# Reading a nanobody's interface with a barstar domain

The target is a barstar (barnase inhibitor) domain-containing protein from Planctomycetota, and the sequence shown may be just one domain of it. The binder, a nanobody of 125 residues, meets it on a helical surface that mixes hydrophobic and acidic side chains.

Target sequence: MLIRIDARRLTDAAGLHATLSEVLGFPAGYGKNLDALVDCLTHLDDPKAGMTKVHVLPGQVALLVIDHLTGKSAKEAAQVTALLDAVAFVNWRRLEKGQPPVLAVAYDHG

Starting nanobody: QVQLVESGGGSVQAGGSLRLSCAASGRPISTFKMAWFRQAPGKERENVAVIMRSDVLTYYAESVKGRFTISRDNAKNTVYLQMNSLKPEDTAVYYCAATSTVDNVPIGPGEVDYWGQGTQVTVSS

The predicted pose of the binder on its target:
Amino acid sequence: MLIRIDARRLTDAAGLHATLSEVLGFPAGYGKNLDALVDCLTHLDDPKAGMTKVHVLPGQVALLVIDHLTGKSAKEAAQVTALLDAVAFVNWRRLEKGQPPVLAVAYDHG
Amino acid sequence: QVQLVESGGGSVQAGGSLRLSCAASGRPISTFKMAWFRQAPGKERENVAVIMRSDVLTYYAESVKGRFTISRDNAKNTVYLQMNSLKPEDTAVYYCAATSTVDNVPIGPGEVDYWGQGTQVTVSS
Repeated sequence: MLIRIDARRLTDAAGLHATLSEVLGFPAGYGKNLDALVDCLTHLDDPKAGMTKVHVLPGQVALLVIDHLTGKSAKEAAQVTALLDAVAFVNWRRLEKGQPPVLAVAYDHG
Repeated sequence: QVQLVESGGGSVQAGGSLRLSCAASGRPISTFKMAWFRQAPGKERENVAVIMRSDVLTYYAESVKGRFTISRDNAKNTVYLQMNSLKPEDTAVYYCAATSTVDNVPIGPGEVDYWGQGTQVTVSS
């Protein structure tokens, strides 16, 4: 599963959460914070949780590809950092519960 | 280069509280995953708390969950450990630590880039 994230939208926290909500289909009432993001992403392999419209099969990993990353903006860097930390946290929580990791991130800046 | 200097250690009776501070210089702590470790006499150094670069994401060792809180102030370049409901088994030297490239949440000592000198915490019964 390959999911593209447009770094041109990663200018602030609102942009990060709007982008991920759109590409993954987060539910109405999504909290728009890192804890809510971790909760939604933790359930990518569980359609019955109702946390996303995009899913992976059990044991599969969703690859988040960050396009248009410049590496030249502190605002961009802050949002990419937040996303990377959230991904690390999701995978760690799952592994602690004996569940396989569910996310990877790929990016290229130029 | 980064220097980490801990303060706020001391002696306290069981049930008491202490707040440790770790003042950093050289580079902004916002670029690091920051942690507190502790080492009791005759024991291995253990990771007790981690704060990710995104301040809301934190880890605590089971032995300190609900009693300890890690936090940071990027403007002051300082990391804190609030320790409440202290027990004699919390007696140790506490070390501040920084790492820049770790995807893990709990940190092993070998993954640390910069260590502080440590501050003694003694909890008497």

Every structure and outcome here is computed, and none is measured. Numbering runs sequentially along each chain, with no antibody scheme. Swaps are always in the nanobody, and each mutant is built from and compared with the reference, the best design so far.

## The CDR2 loop

What does Thr58Asp do in CDR2, where the threonine only grazes target Phe89?

Prediction: The mutant is far less likely to bind, by the model, and has no reliable placement on the target. Such a faint contact hardly explains this, though a new negative charge may disturb the loop or suit the acidic site poorly.

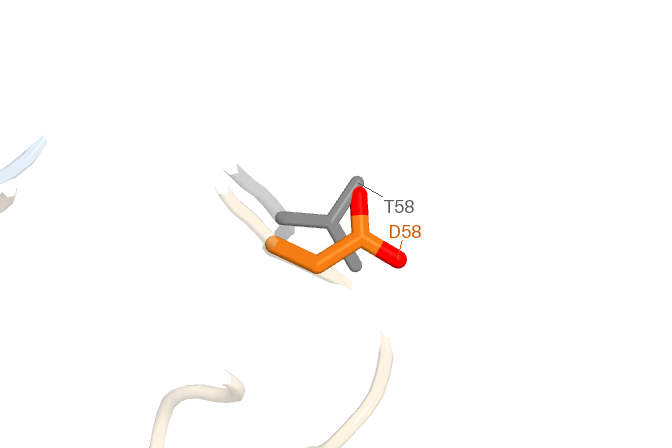
Thr58Asp, with no target residue near enough to draw; close-ups show the old side chain in gray, the new in orange and target residues in blue. The close-ups each come from a single predicted structure, whose polar contacts are dashed; the description keeps to bonds found in a majority of the models.

What about Asp55Ser, at a CDR2 position with no lasting target contact?

Prediction: Predicted affinity is essentially unchanged, and the reference stays. Ser55 also makes no lasting contact, although nanobody Met52 now reaches target Phe89. The charge at position 55 seems to matter little.

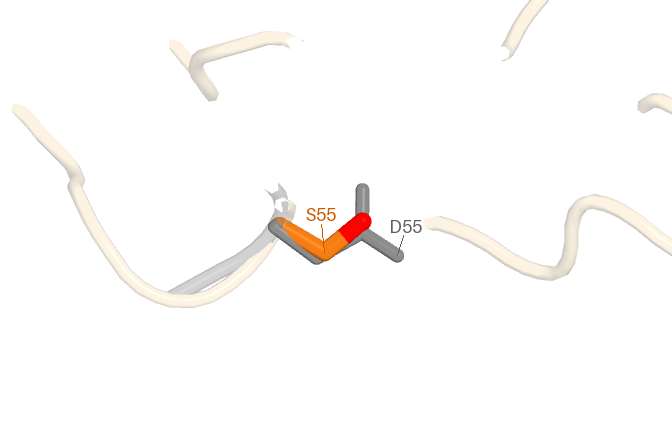
Asp55Ser, with no target residue close enough to appear.

## CDR3 and the hydrophobic surface

How do Asp103Leu and Gly108Arg fare together in CDR3? Asp103 brushes target Ala88, while Gly108 has no steady partner.

Prediction: Predicted affinity rises, and this mutant becomes the reference. Leu103 lies against target Leu84 and Val87, while Arg108 finds no steady partner. Nanobody Met52 gains target Phe89 and Val105 gains Ala88, though Arg53 and Ser54 lose packing against Asp85. Trading a charge for a hydrocarbon beside nonpolar residues plausibly helps, but the two swaps are not tested separately.

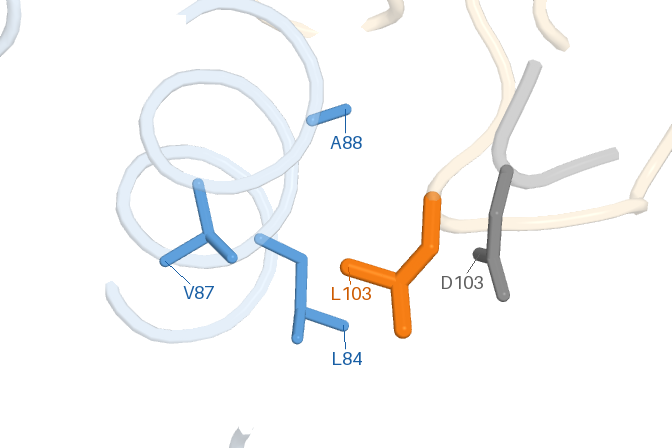
Asp103Leu beside target Leu84, Val87 and Ala88.

What follows from Met52Arg with Leu103Trp? Met52 in CDR2 rests on target Asp85 and Phe89, and Leu103 on Leu84 and Val87.

Prediction: This is a far poorer predicted binder, with no dependable bound arrangement. Arginine brings charge next to an aromatic ring and tryptophan may be too bulky, so either could be responsible.

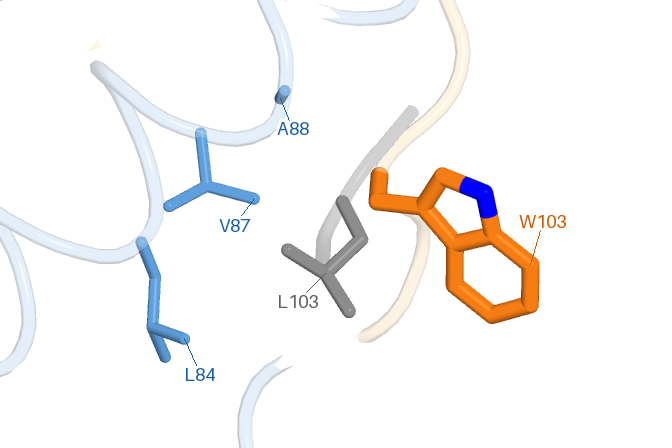
Leu103Trp laid onto the earlier design's pose, with target Leu84, Val87 and Ala88.

What happens with Tyr59Leu, where the CDR2 tyrosine leans on target Trp92?

Prediction: Predicted affinity falls. Leu59 still touches Trp92, and nanobody Ser54 regains packing against target Asp85, but Val56 loses target Leu34. A flat ring may suit the tryptophan better than a branched chain does.

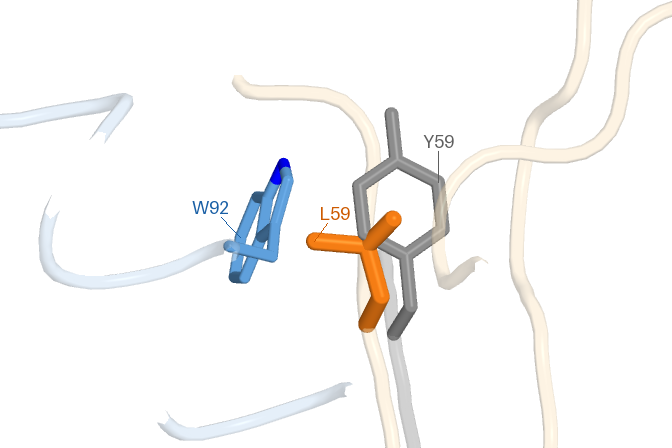
Tyr59Leu next to target Trp92.

What comes of Thr99Ser and Asn104Thr in CDR3? Thr99 has no regular target contact, and Asn104 just skims target Ala88.

Prediction: The mutant is about as likely to bind, by the model, and is not kept. Ser99 stays out of the interface and Thr104 skims Ala88 as before, so these small polar replacements appear tolerated.

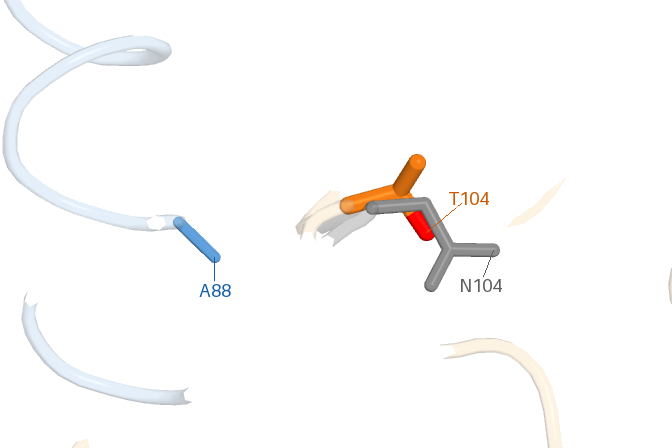
Asn104Thr near target Ala88.

## In and around the Asp85 contact

How does the nanobody respond to Arg53Lys plus Leu103Lys? Arg53 in CDR2 lies on target Thr81, and in the starting design it forms a salt bridge with Asp85. Leu103 covers target Leu84 and Val87.

Prediction: Predicted affinity is much lower, and no convincing complex forms. Lysine keeps the charge at position 53 but lacks arginine's broad hydrogen-bonding group, and at 103 it brings charge to a nonpolar patch. Either or both may hurt.

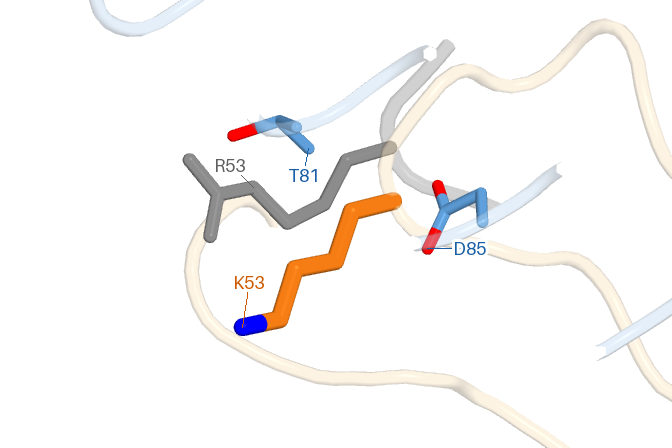
Arg53Lys with target Thr81 and Asp85.

What is the effect of Phe32Tyr, at a CDR1 position that does not consistently touch the target?

Prediction: Predicted affinity holds about level, so the reference stands. Tyr32 stays clear too, and its added hydroxyl apparently has nothing on the target to engage.

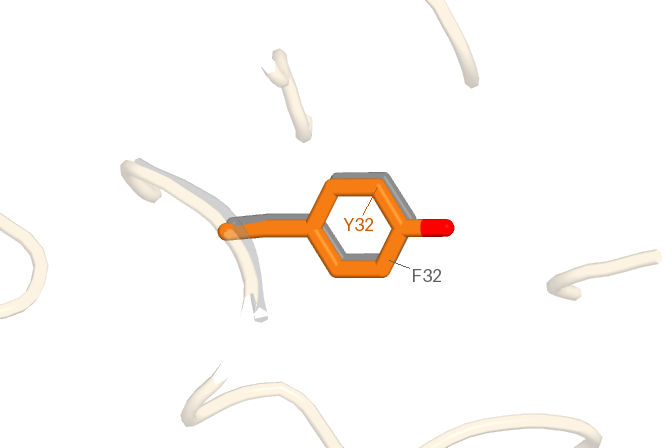
Phe32Tyr, with no target residue within drawing range.

What do Ser54Lys and Asn104Leu do? Ser54 in CDR2 sits against target Ala82 and hydrogen-bonds to Asp85, including through the backbone. Asn104 lightly touches target Ala88.

Prediction: The mutant is much less likely to bind, by the model, and its position on the target is uncertain. A long lysine may not fit where serine nestles against the helix, though Leu104 could contribute.

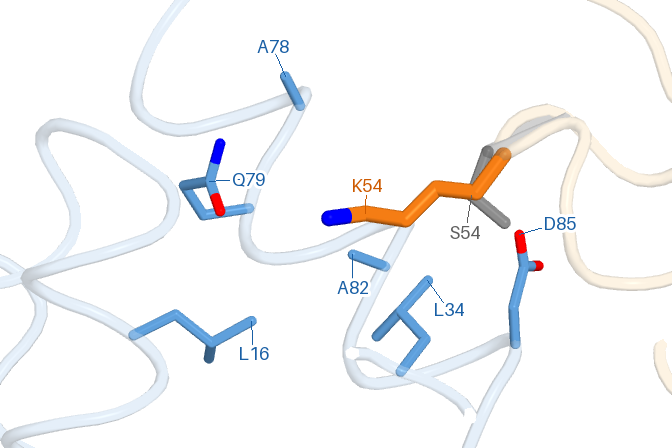
Ser54Lys laid onto the earlier design's pose, among target Leu16, Leu34, Ala78, Gln79, Ala82 and Asp85.

And Val56Leu with Asn104Tyr? Val56 in CDR2 contacts target Leu34, while Asn104 is at the fringe of Ala88.

Prediction: This is a poorer predicted binder. Leu56 meets target Asp35 instead, and Tyr104 reaches Trp92. Meanwhile nanobody Ser54 loses its hydrogen bonds to target Asp85, and Met52 loses Phe89. The larger side chains may shift CDR2, costing more than the new contacts return.

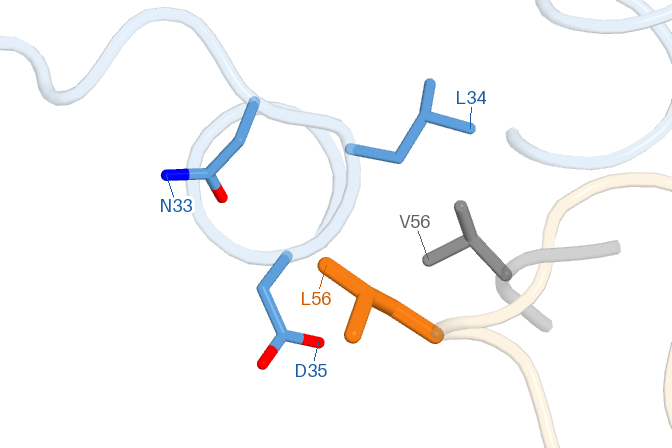
Val56Leu beside target Asn33, Leu34 and Asp35.

What happens when the neighbors change together, as Arg53Lys and Ser54Arg? Arg53 touches target Thr81, and Ser54 touches Ala82 while hydrogen-bonding to Asp85.

Prediction: Predicted affinity falls sharply, leaving no trustworthy pose. Extra positive charge near an aspartate is evidently not enough. As with Ser54Lys, crowding at position 54 is plausible, but Lys53 may share the blame.

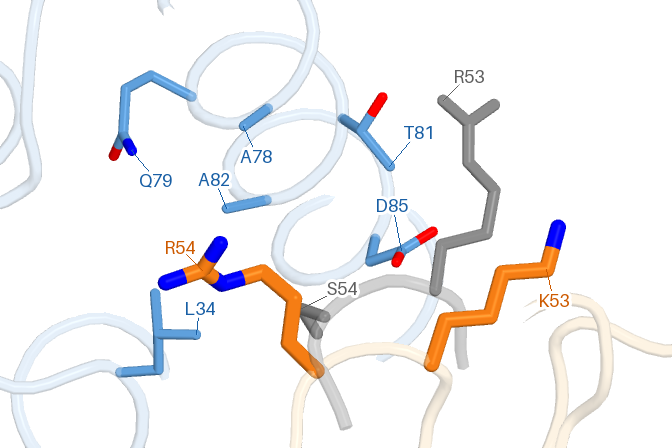
Ser54Arg and Arg53Lys with target Leu34, Ala78, Gln79, Thr81, Ala82 and Asp85.

How do Met52Tyr and Val105Met fare? Met52 spans target Asp85 and Phe89, and Val105 in CDR3 fits against Ala88, Phe89 and Trp92.

Prediction: The mutant is a much poorer predicted binder, and the model cannot settle on a complex. Both swaps enlarge side chains that meet the same target phenylalanine, so overpacking is a reasonable guess.

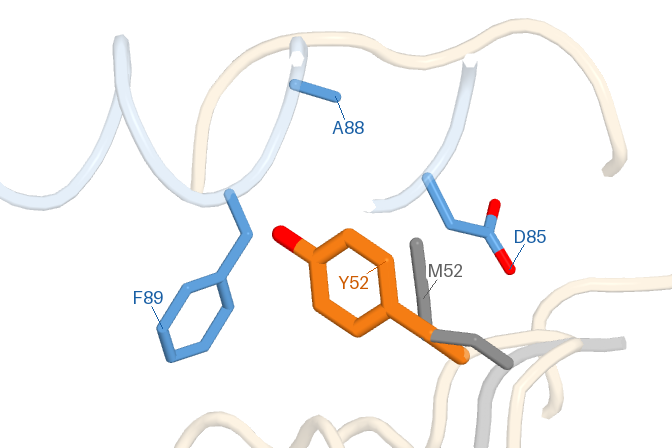
Met52Tyr with target Asp85, Ala88 and Phe89.

What about Met52Ala with Tyr59Ile? Met52 contacts target Asp85 and Phe89, and Tyr59 contacts Trp92.

Prediction: Predicted affinity is lower. Ala52 scarcely reaches Asp85, while Ile59 touches Phe89 and Trp92. Nanobody Lys33 and Lys65 form salt bridges with target Asp85 and Glu96 respectively, but nanobody Glu62 comes close to the like-charged Glu96. Ser54 loses its hydrogen bonds to Asp85, and Leu103 loses target Val87. The interface seems to rearrange, with the new salt bridges failing to cover the losses.

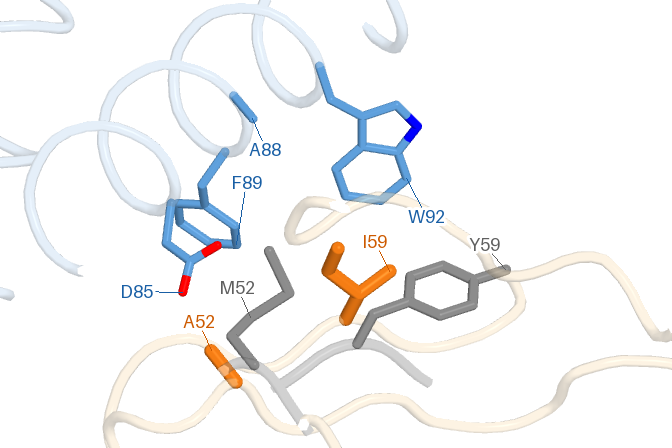
Tyr59Ile and Met52Ala with target Asp85, Ala88, Phe89 and Trp92.

## The Trp92 end of the site

What does Ile107Thr do in CDR3, where the isoleucine has no stable target contact?

Prediction: The mutant is a better predicted binder and takes over as the reference. Thr107 settles against target Trp92. Nanobody Arg53 regains packing on target Asp85 and Leu57 gains Ala86, while Ser54 loses a hydrogen bond to Asp85, Val105 loses Ala88 and Pro106 loses Trp92. This lone swap earns the credit, perhaps because a smaller, polar side chain lets the loop sit differently against the tryptophan.

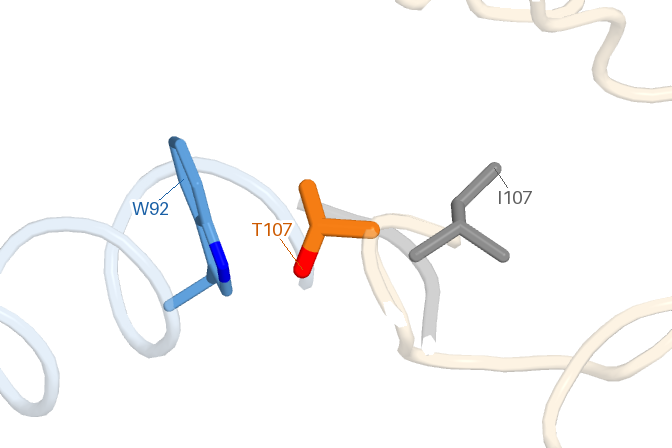
Ile107Thr beside target Trp92, with the old binder laid onto the new pose.

What follows from Val56Asn and Val105Lys? Val56 now only brushes target Leu34 and Asp35, while Val105 presses on Phe89 and Trp92.

Prediction: The mutant is far less likely to bind, by the model, with no credible docking. Burying a long, charged lysine in valine's aromatic surroundings looks costly, although Asn56 cannot be excluded.

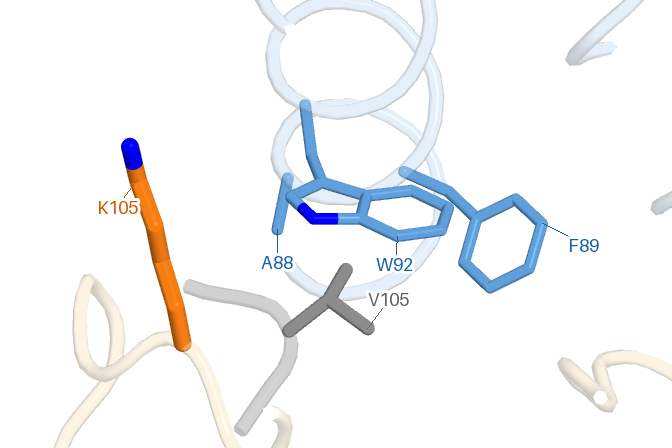
Val105Lys laid onto the earlier design's pose, with target Ala88, Phe89 and Trp92.

How does the conservative pair Tyr59Phe and Val105Ile fare? Both old residues touch target Trp92, and Val105 also touches Phe89.

Prediction: Predicted affinity is far lower. Phe59 keeps Trp92, Ile105 meets Ala88 and Trp92 but not Phe89, and nanobody Leu57 gains target Val38. These modest shifts do not explain so large a drop. The missing hydroxyl or the extra bulk at 105 could matter.

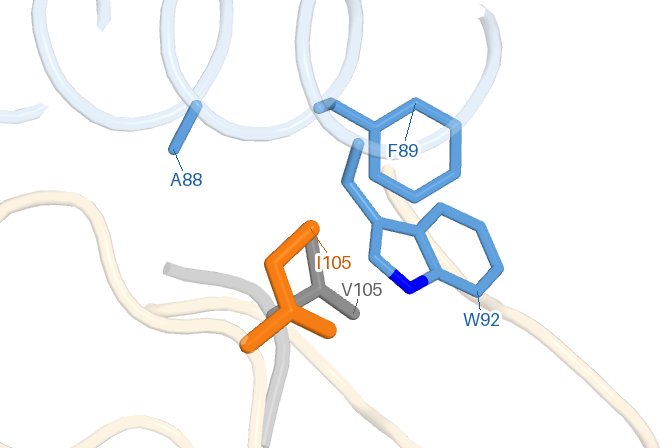
Val105Ile with target Ala88, Phe89 and Trp92.

What happens when Lys33Arg accompanies Tyr59Leu? Lys33 in CDR1 is in marginal contact with target Asp85, and Tyr59 rests on Trp92.

Prediction: Predicted affinity falls. Arg33 forms a salt bridge with Asp85, and Leu59 touches Phe89 and Trp92. Nanobody Ser54 recovers its hydrogen bond to Asp85, Leu103 gains target Ala88, Leu57 trades Ala86 for Val38, and Arg53 loses packing on Asp85. Since Tyr59Leu alone is unfavorable in an earlier reference, it is the likelier cause.

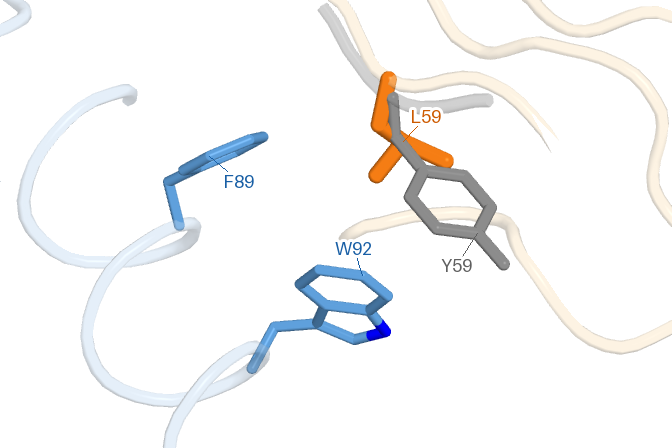
Tyr59Leu with target Phe89 and Trp92.

What comes of Tyr59His with Thr101Arg? Tyr59 lies against target Trp92, and Thr101 in CDR3 has no persistent target contact.

Prediction: Predicted affinity is higher, and the mutant becomes the reference. His59 keeps the Trp92 contact, nanobody Val105 regains target Ala88, and Arg101 finds no steady partner. Histidine preserves a flat ring with polar character, while arginine may complement the acidic surface from a distance. Their contributions cannot be separated.

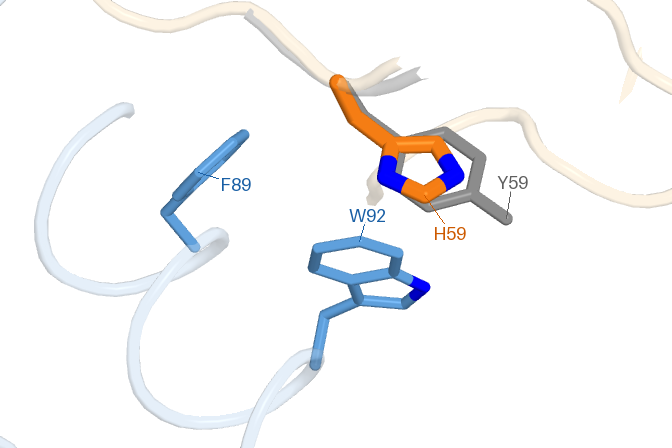
Tyr59His with target Phe89 and Trp92.

## The whole interface

This last reference is the best design overall, carrying Tyr59His, Thr101Arg, Asp103Leu, Ile107Thr and Gly108Arg. It is a far better predicted binder than the start, and its interface is modelled with confidence.

Final nanobody: QVQLVESGGGSVQAGGSLRLSCAASGRPISTFKMAWFRQAPGKERENVAVIMRSDVLTHYAESVKGRFTISRDNAKNTVYLQMNSLKPEDTAVYYCAATSRVLNVPTRPGEVDYWGQGTQVTVSS

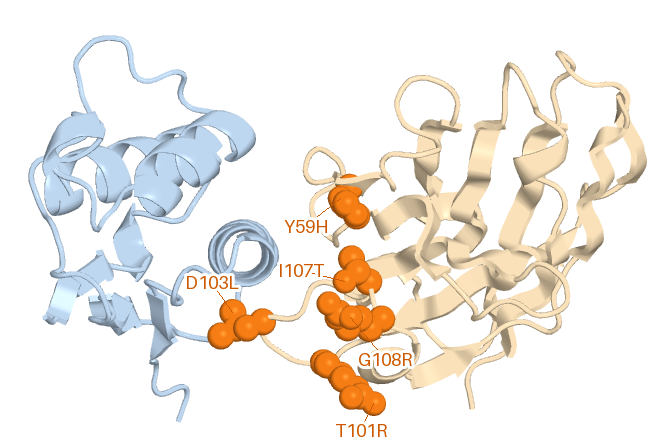
The final complex, with the target pale blue, the binder pale orange and side chains that differ from the start as orange spheres.

At target Asp85, the predictions favor nanobody Arg53 for a salt bridge and a small Ser54 for hydrogen bonds. Flexible, nonpolar Met52 and Leu57 cover Asp85 and Phe89, with Leu57 also reaching target Leu34.

On the hydrophobic surface, they favor a medium aliphatic side chain, Leu103, against target Leu84 and Val87, and a compact Val105 against Ala88, Phe89 and Trp92. Target Trp92 also suits a ring with a polar group at position 59, here histidine, and Thr107, which both contacts it and hydrogen-bonds to it in the final model. There, Arg108 forms a salt bridge with target Glu96.

The predictions disfavor aspartate at 58 and leucine at 59. Less certainly, because these swaps come in pairs, they disfavor lysine at 53, long side chains at 54, and added bulk or charge at 52, 103 and 105. A new salt bridge alone does not ensure higher predicted affinity, so the favored designs preserve the fit at both Asp85 and the aromatic patch.